# A nanobody against ribosomal protein L14E/L6E/L27E

A tyrosine on a β-strand of ribosomal protein L14E/L6E/L27E, from Lachnospiraceae, sat where two loops of the starting nanobody met, in a site otherwise rich in charged residues. All structures and binding outcomes here were computed, and none was measured.

Target sequence: MLEIERGMVVKSLAGHDKTQLYVIISVEGEYVYLADGKCRTMDHLKKKKKKHIQLTSYVDEDIRLGGRIENSSIRKLLKSVAAKQELEIQS

Starting nanobody: QVKLQQSGGGLVQPGGSLRLSCAASESIANADFTGWYRQAPGNQRELVATIFRSGSTDYADSVKGRFTISRDNAKNTVYLQMNNLEPGDTAVYYCNLWMPPSRGNLEGYWGQGTQVTVSS

Co-folded model of the target and the binder:
């Protein structure tokens, strides 16, 4: 029931990139289009079905509103989210 | 290689209108989506509008109701109609398109940029 929107940080549920974090750049129909600012840059997006991702609680408001989409900003976002999730696991 | 050629920018007064064009060297019918981004001096590039293969659209909040993205597959061209322009819309506008050369992967192609200046 939760609406999937651009700017949400997600984790891959399957495949070679299982557990890898992405931010949603665009959503249409059953698909999401993903970037991580590293291998999946704004020049090389990943396309996945919504059922193959898991939402985190993290949303980048600038991206949600259509703001900054630079690879470096995406890398910083995902590094921060990964660090926060690691602390949650260890707690 | 897909090449994108942009046109239609320029100087306009506040409240005015412009239409930007982005012509592709190959068919755009297979692109998963195409869009427009903009970059003002000193800022990062930001999303403006997206149109998907299905015809559905998505807009940045700052331009909703004023800008309209469309495409003409017969001309391999994407358009951005910009109405009620404001000084804050001043930027270089870039079109792009996303081609799916293989499953799960998209390659992005970008136009050269078109200056839009809104000045009283």

Numbering runs sequentially along each chain. The nanobody's CDR1 and CDR3 met at target Tyr33, and CDR3 ran along target residues 43–47. CDR2 reached target Glu28 and Arg6, while the framework lay against target residues 65–73. Every mutation was in the nanobody, and each design was compared with the parent sequence, the best one up to that point.

## Phe52Thr/Asn105Arg

Phe52 in CDR2 had packed against target Glu28, and Asn105 in CDR3 had hydrogen-bonded to target Arg40. Predicted binding was greatly reduced, and no reliable complex emerged. Threonine offers less packing surface, and an arginine near Arg40 could have been repelled.

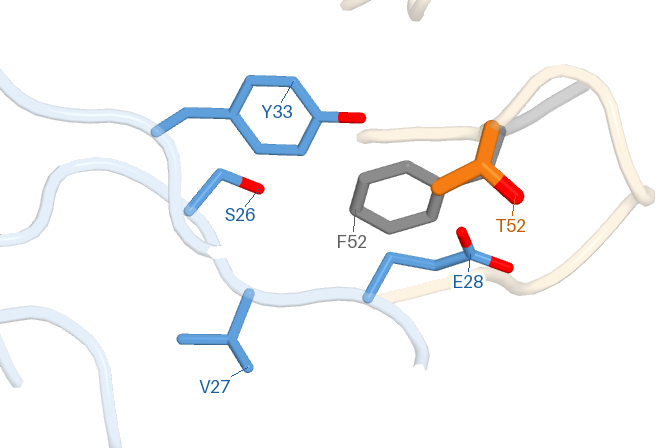
Phe52Thr is laid onto the parent's pose near target Glu28 and Tyr33, with the old side chain gray, the new one orange and target residues blue. Only one of the repeated predictions is pictured each time, with dashes for its possible hydrogen bonds; the discussion ignores those that don't recur across predictions.

## Gly104Leu/Leu106Gly

Both CDR3 residues had made backbone hydrogen bonds, Gly104 with target Lys47 and Leu106 with target Leu45; Leu106 also rested against target Tyr33 and Lys47. The swap brought a large predicted loss and an uncertain pose. It probably removed useful packing while restricting the loop at 104.

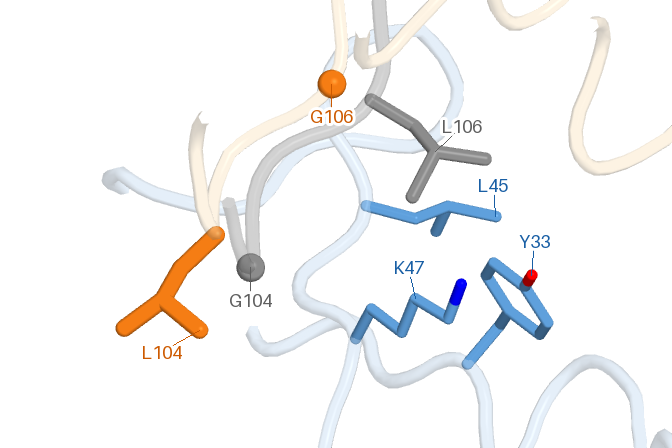
Gly104Leu/Leu106Gly is shown with target Tyr33, Leu45 and Lys47.

## Phe33Val/Phe52Ala

The nanobody's Phe33, in CDR1, had covered target Ser26, Tyr33 and Leu45, while Phe52 lay against target Glu28. Computed binding went down sharply, leaving the placement unresolved. Removing both rings likely left this sheet surface poorly covered.

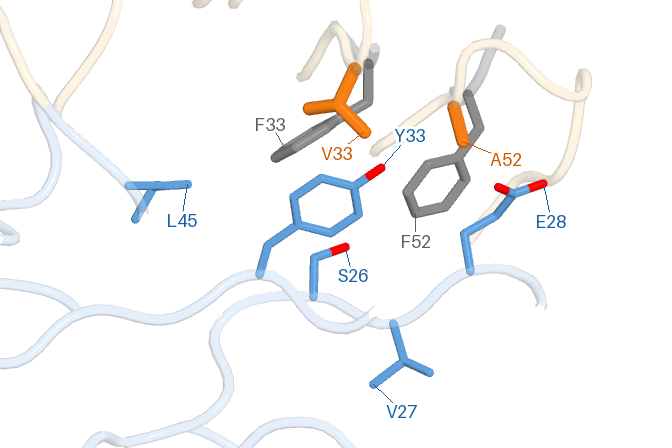
Phe33Val/Phe52Ala is overlaid on the parent's pose by target Ser26, Glu28, Tyr33 and Leu45.

## Tyr59Ala/Gly104Ala

Tyr59 in CDR2 had bonded through its backbone to target Arg6, and Gly104 to the backbone of target Lys47. Predicted affinity was much lower, with no dependable pose. Alanine can make both bonds, so lost support for CDR2 or altered CDR3 geometry may have been responsible.

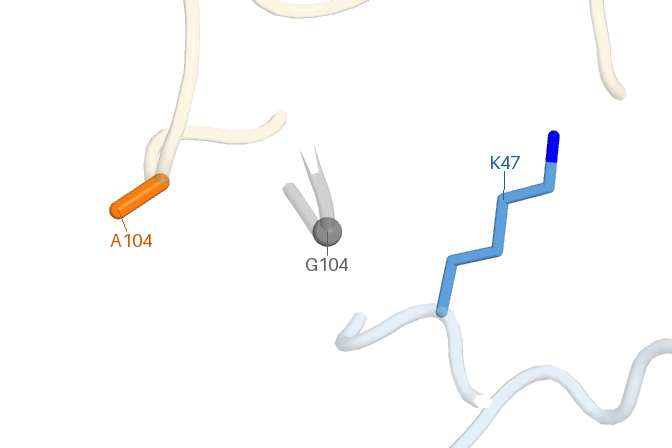
Gly104Ala is placed on the parent's pose beside target Lys47.

## Ser54Gly/Gly108Lys

Ser54 in CDR2 had hydrogen-bonded to target Glu28, and Gly108 in CDR3 had paired with the backbone of target Asp43. A large predicted loss followed, and the interface was undefined. Glycine lacks the serine hydroxyl, and lysine may have been too long, despite the acid nearby.

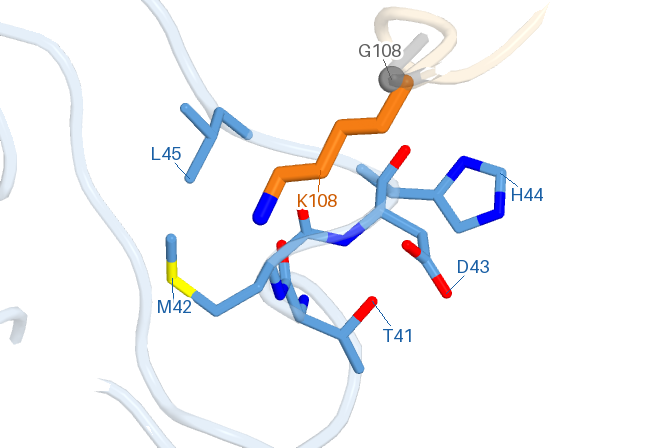
Ser54Gly/Gly108Lys is represented by Lys108, overlaid near target Met42, Asp43 and His44.

## Asn105Ile/Gly108Asp

Asn105 had reached target Arg40, and Gly108 had held the backbone of target Asp43. Computed binding fell steeply, without a credible complex. Placing one aspartate against another was a plausible cause, though the isoleucine was not tested separately.

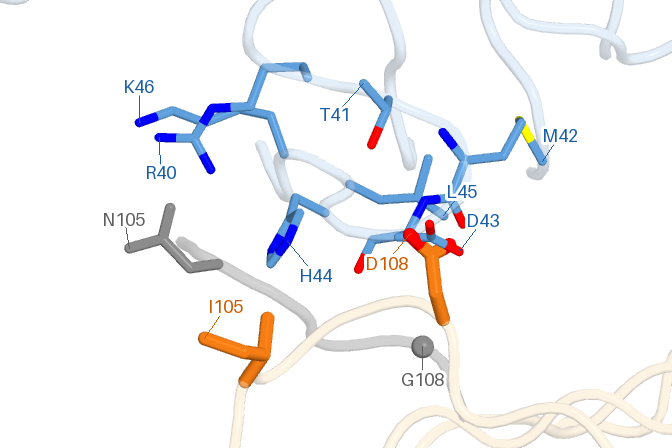
Asn105Ile/Gly108Asp is set on the parent's pose along target Arg40 to Lys46.

## Gly104Asn/Asn105Phe/Leu106Ala

These consecutive CDR3 residues had contacted target Lys47, Arg40, Tyr33 and Leu45. Predicted binding was strongly reduced, and the nanobody could not be placed reliably. Losing the glycine's flexibility or the leucine's packing could each have unsettled the loop.

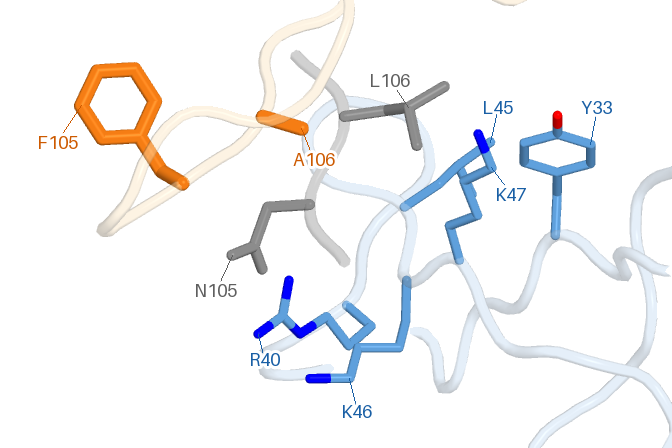
Asn105Phe and Leu106Ala are overlaid beside target Tyr33, Arg40, Leu45 and Lys47.

## Asp32Met/Ser56Ile/Leu106Ile

Asp32 in CDR1 had formed a salt bridge with target Lys47 and a hydrogen bond with target Tyr33. Ser56 in CDR2 had bonded to target Glu28, and Leu106 had packed against Tyr33 and Lys47. Predicted affinity was far lower, with no trustworthy pose. Replacing two polar side chains with hydrocarbon-rich ones probably left their partners unsatisfied.

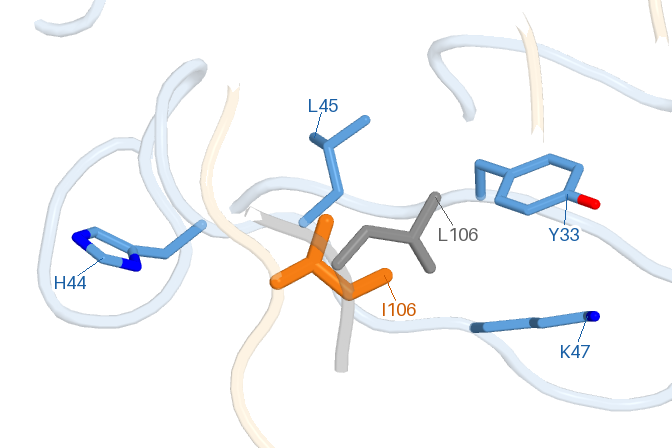
Leu106Ile sits on the parent's pose among target Tyr33, Leu45 and Lys47.

## Tyr59Gln/Gly108Phe

Tyr59 and Gly108 had used their backbones to engage target Arg6 and Asp43, respectively. The result was a large predicted loss and an unresolved complex. A ring at 108 may have crowded the backbone pairing, or removing the ring at 59 may have loosened CDR2.

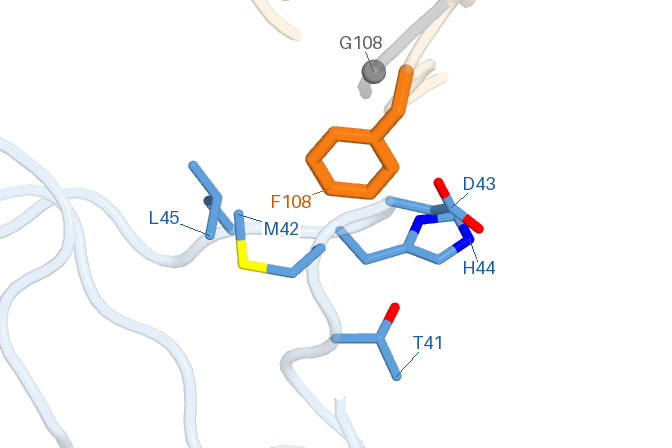
Gly108Phe is superimposed on the parent's pose near target Met42, Asp43 and His44.

## Tyr59Phe/Glu107Gln

Tyr59 had made its backbone bond to target Arg6, and Glu107 in CDR3 had hydrogen-bonded to target His44. Predicted binding was improved, and this became the parent sequence. Phe59 kept the Arg6 bond, while Gln107 bonded to the backbone of target Asp43 instead of His44. The tyrosine hydroxyl appeared dispensable, and removing a negative charge near Asp43 may have helped.

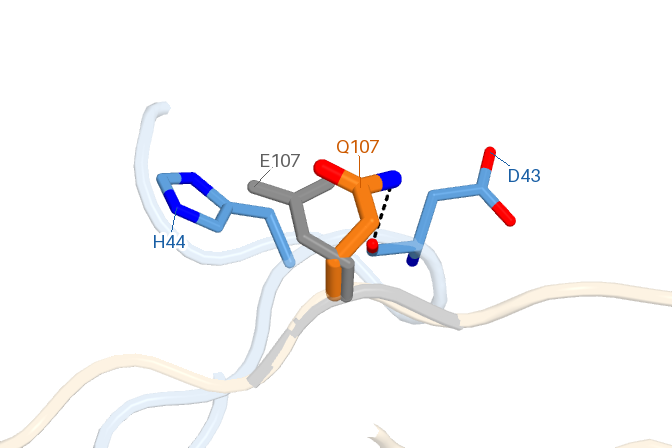
Glu107Gln is shown with target Asp43 and His44.

## Asp32Tyr/Leu106Ile

Asp32 and Leu106 had both touched target Tyr33 and Lys47. Computed binding went down markedly, and no convincing pose remained. Tyrosine cannot replace the salt bridge, but isoleucine at 106 had also featured in an earlier predicted loss and could share the blame.

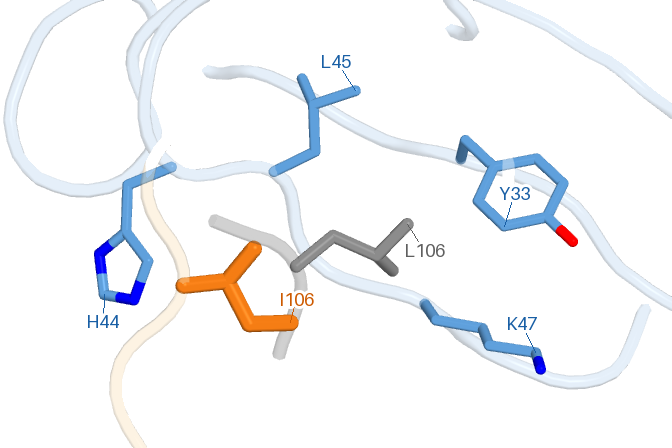
Leu106Ile is overlaid on the parent's pose next to target Tyr33, Leu45 and Lys47.

## Trp98Tyr/Leu106Val

Trp98 in CDR3 had lain against target Met42, Asp43 and Leu45, and Leu106 against target Tyr33 and Lys47. The pair gave a predicted gain and was carried forward. Tyr98 still packed on Leu45 and added a hydrogen bond to the Met42 backbone, a possible source of the gain. Val106 retained the leucine's contacts, including the backbone bond with Leu45, and β-branching may suit this extended segment. The contacts did not explain why the similar isoleucine had fared differently.

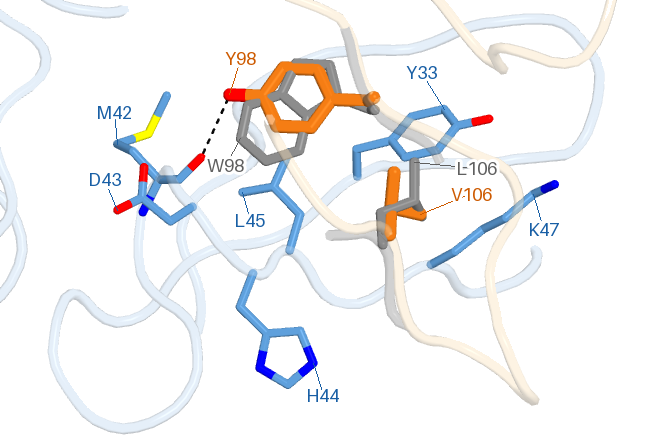
Trp98Tyr/Leu106Val is shown with target Tyr33, Met42, Leu45 and Lys47.

## Arg103Gly/Asn105Val/Gln107Arg

In CDR3, Arg103 had no lasting target contact, Asn105 had bonded to target Arg40, and Gln107 to the backbone of target Asp43. Predicted affinity was higher, and all three mutations entered the parent sequence. Gly103 made no steady contact either, but Val105 and Arg107 both packed against target His44, with Arg107 also hydrogen-bonding to it. Val106 gained packing on target Leu45. Closer coverage of this strand seems to have outweighed the lost bonds.

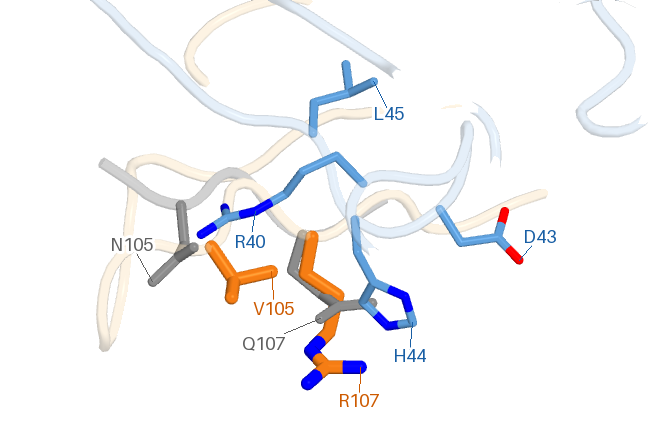
Asn105Val and Gln107Arg are shown with target Arg40, Asp43, His44 and Leu45.

## Phe52His/Tyr98Trp/Gly104Asp

In this parent sequence, Phe52 had covered target Val27 and Glu28, Tyr98 had engaged target Met42 and Leu45, and the Gly104 backbone had bonded to target Arg40. Predicted binding was greatly reduced, with the pose uncertain. Tryptophan had been accommodated at the start, so the more polar ring at 52 or the loss of glycine may have mattered more.

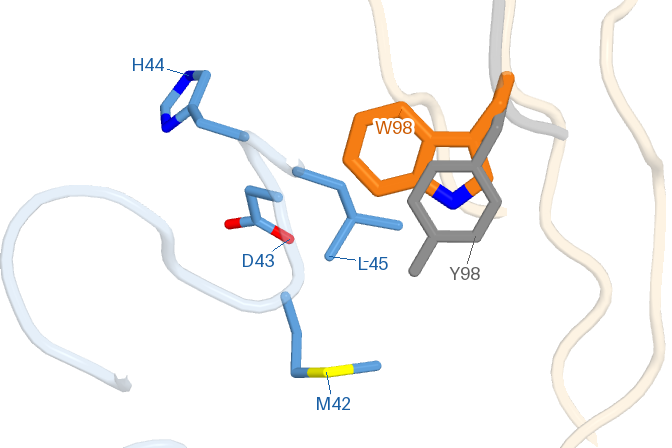
Tyr98Trp is laid onto the parent's pose by target Met42, Asp43 and Leu45.

## Pro101Leu/Gly108Ala

Pro101 in CDR3 had touched target Lys47, and Gly108 had paired with the backbone of target Asp43. Computed binding went up, making this the new parent sequence. Ala108 kept that bond and added packing against Asp43, suggesting room for a methyl group. Leu101 had no persistent contact, but the Gly103 backbone gained a bond to target Lys46, perhaps because removing proline let the loop shift.

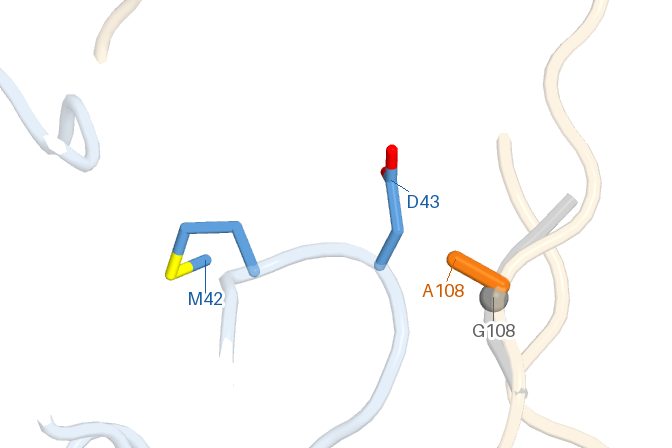
Gly108Ala is shown with target Met42 and Asp43.

## Phe52Ile/Tyr98Arg/Arg107Asn

Phe52 had spanned target Ser26, Val27 and Glu28, Tyr98 had contacted target Met42 and Leu45, and Arg107 had lain against target His44. There was a large predicted loss, with no reliable placement. Giving up two rings and a long side chain probably removed too much packing.

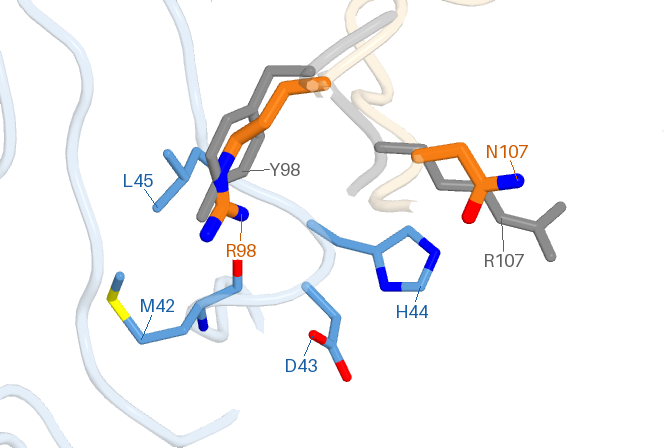
Tyr98Arg and Arg107Asn are overlaid along target Met42 to Leu45.

## Ser54Arg/Val106Asn

Ser54 had hydrogen-bonded to target Glu28, and Val106 had packed against target Tyr33 and Leu45. Predicted affinity was lower, though the complex remained defined. Arg54 formed a salt bridge with Glu28. Asn106 kept the Tyr33 contact and the backbone bond but lost packing on Leu45, and nanobody Asp32 lost its hydrogen bond to Tyr33. A polar amide in this nonpolar spot may have cost more than the salt bridge supplied.

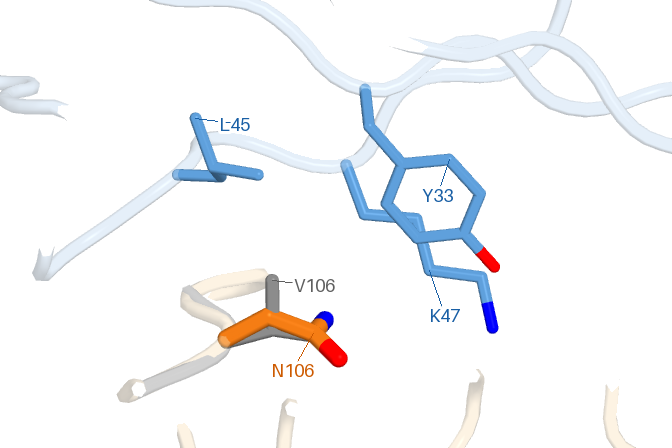
Val106Asn is shown with target Tyr33, Leu45 and Lys47.

## Asp32Ser/Tyr98Trp

Asp32 had linked target Tyr33 and Lys47, while Tyr98 had bonded to the backbone of target Met42 and packed on target Leu45. Computed binding went down sharply, and the pose was unresolved. The likely costs were the salt bridge and the bond to Met42, in unknown proportions.

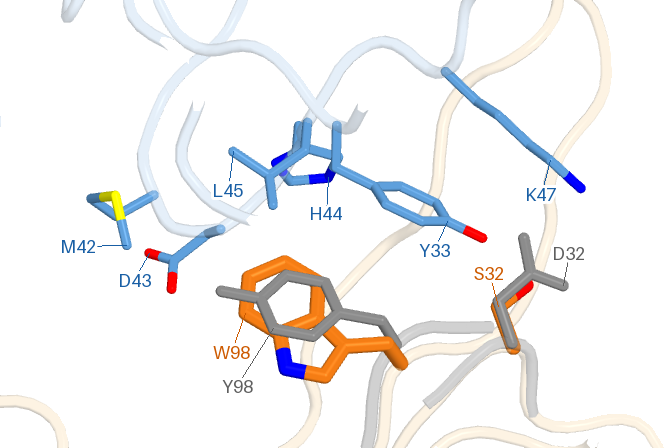
Asp32Ser/Tyr98Trp is placed on the parent's pose near target Tyr33, Met42, Leu45 and Lys47.

## The resulting nanobody

The best design came from the Pro101Leu/Gly108Ala step. Relative to the start it carried Tyr59Phe/Trp98Tyr/Pro101Leu/Arg103Gly/Asn105Val/Leu106Val/Glu107Arg/Gly108Ala. Its predicted binding was greatly improved, and its interface was modelled with confidence.

Final sequence: QVKLQQSGGGLVQPGGSLRLSCAASESIANADFTGWYRQAPGNQRELVATIFRSGSTDFADSVKGRFTISRDNAKNTVYLQMNNLEPGDTAVYYCNLYMPLSGGVVRAYWGQGTQVTVSS

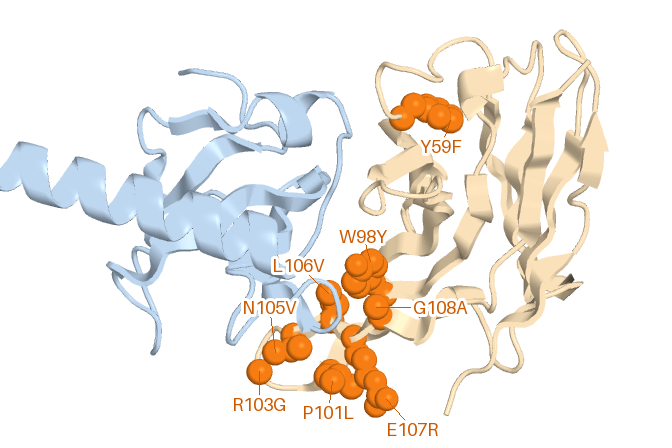
The whole final complex shows the target in pale blue, the nanobody in pale orange and the side chains that differ from the start as orange spheres.

## What the predictions favor

No mutation was tested alone, so these preferences are inferences. The predictions favor a CDR3 that pairs with the backbone of target Asp43, Leu45 and Lys47. On the nanobody, that meant glycine at 104, compact nonpolar valines at 105 and 106, a long arginine at 107 against target His44, and a small alanine at 108. Tyrosine at 98 combined packing on target Leu45 with a bond to the Met42 backbone.

They also favor keeping nanobody Asp32 for target Tyr33 and Lys47, phenylalanines at 33 and 52 over the target's sheet, a hydrogen-bond donor at 54 for target Glu28, and an aromatic ring at 59. Nanobody Asp58 paired with target Arg6, and framework residues 44–47, Asp61 and Trp110 also made contacts, but none of these was varied.

Replacing Asp32, Phe52 or Gly104 always accompanied a large predicted loss, as did bulky or charged residues at 108. The predictions argue against those changes, and against a very small or polar residue at 106. Even isoleucine at 105 or 106 appeared only in designs with reduced predicted binding, so it should not be assumed to stand in for valine.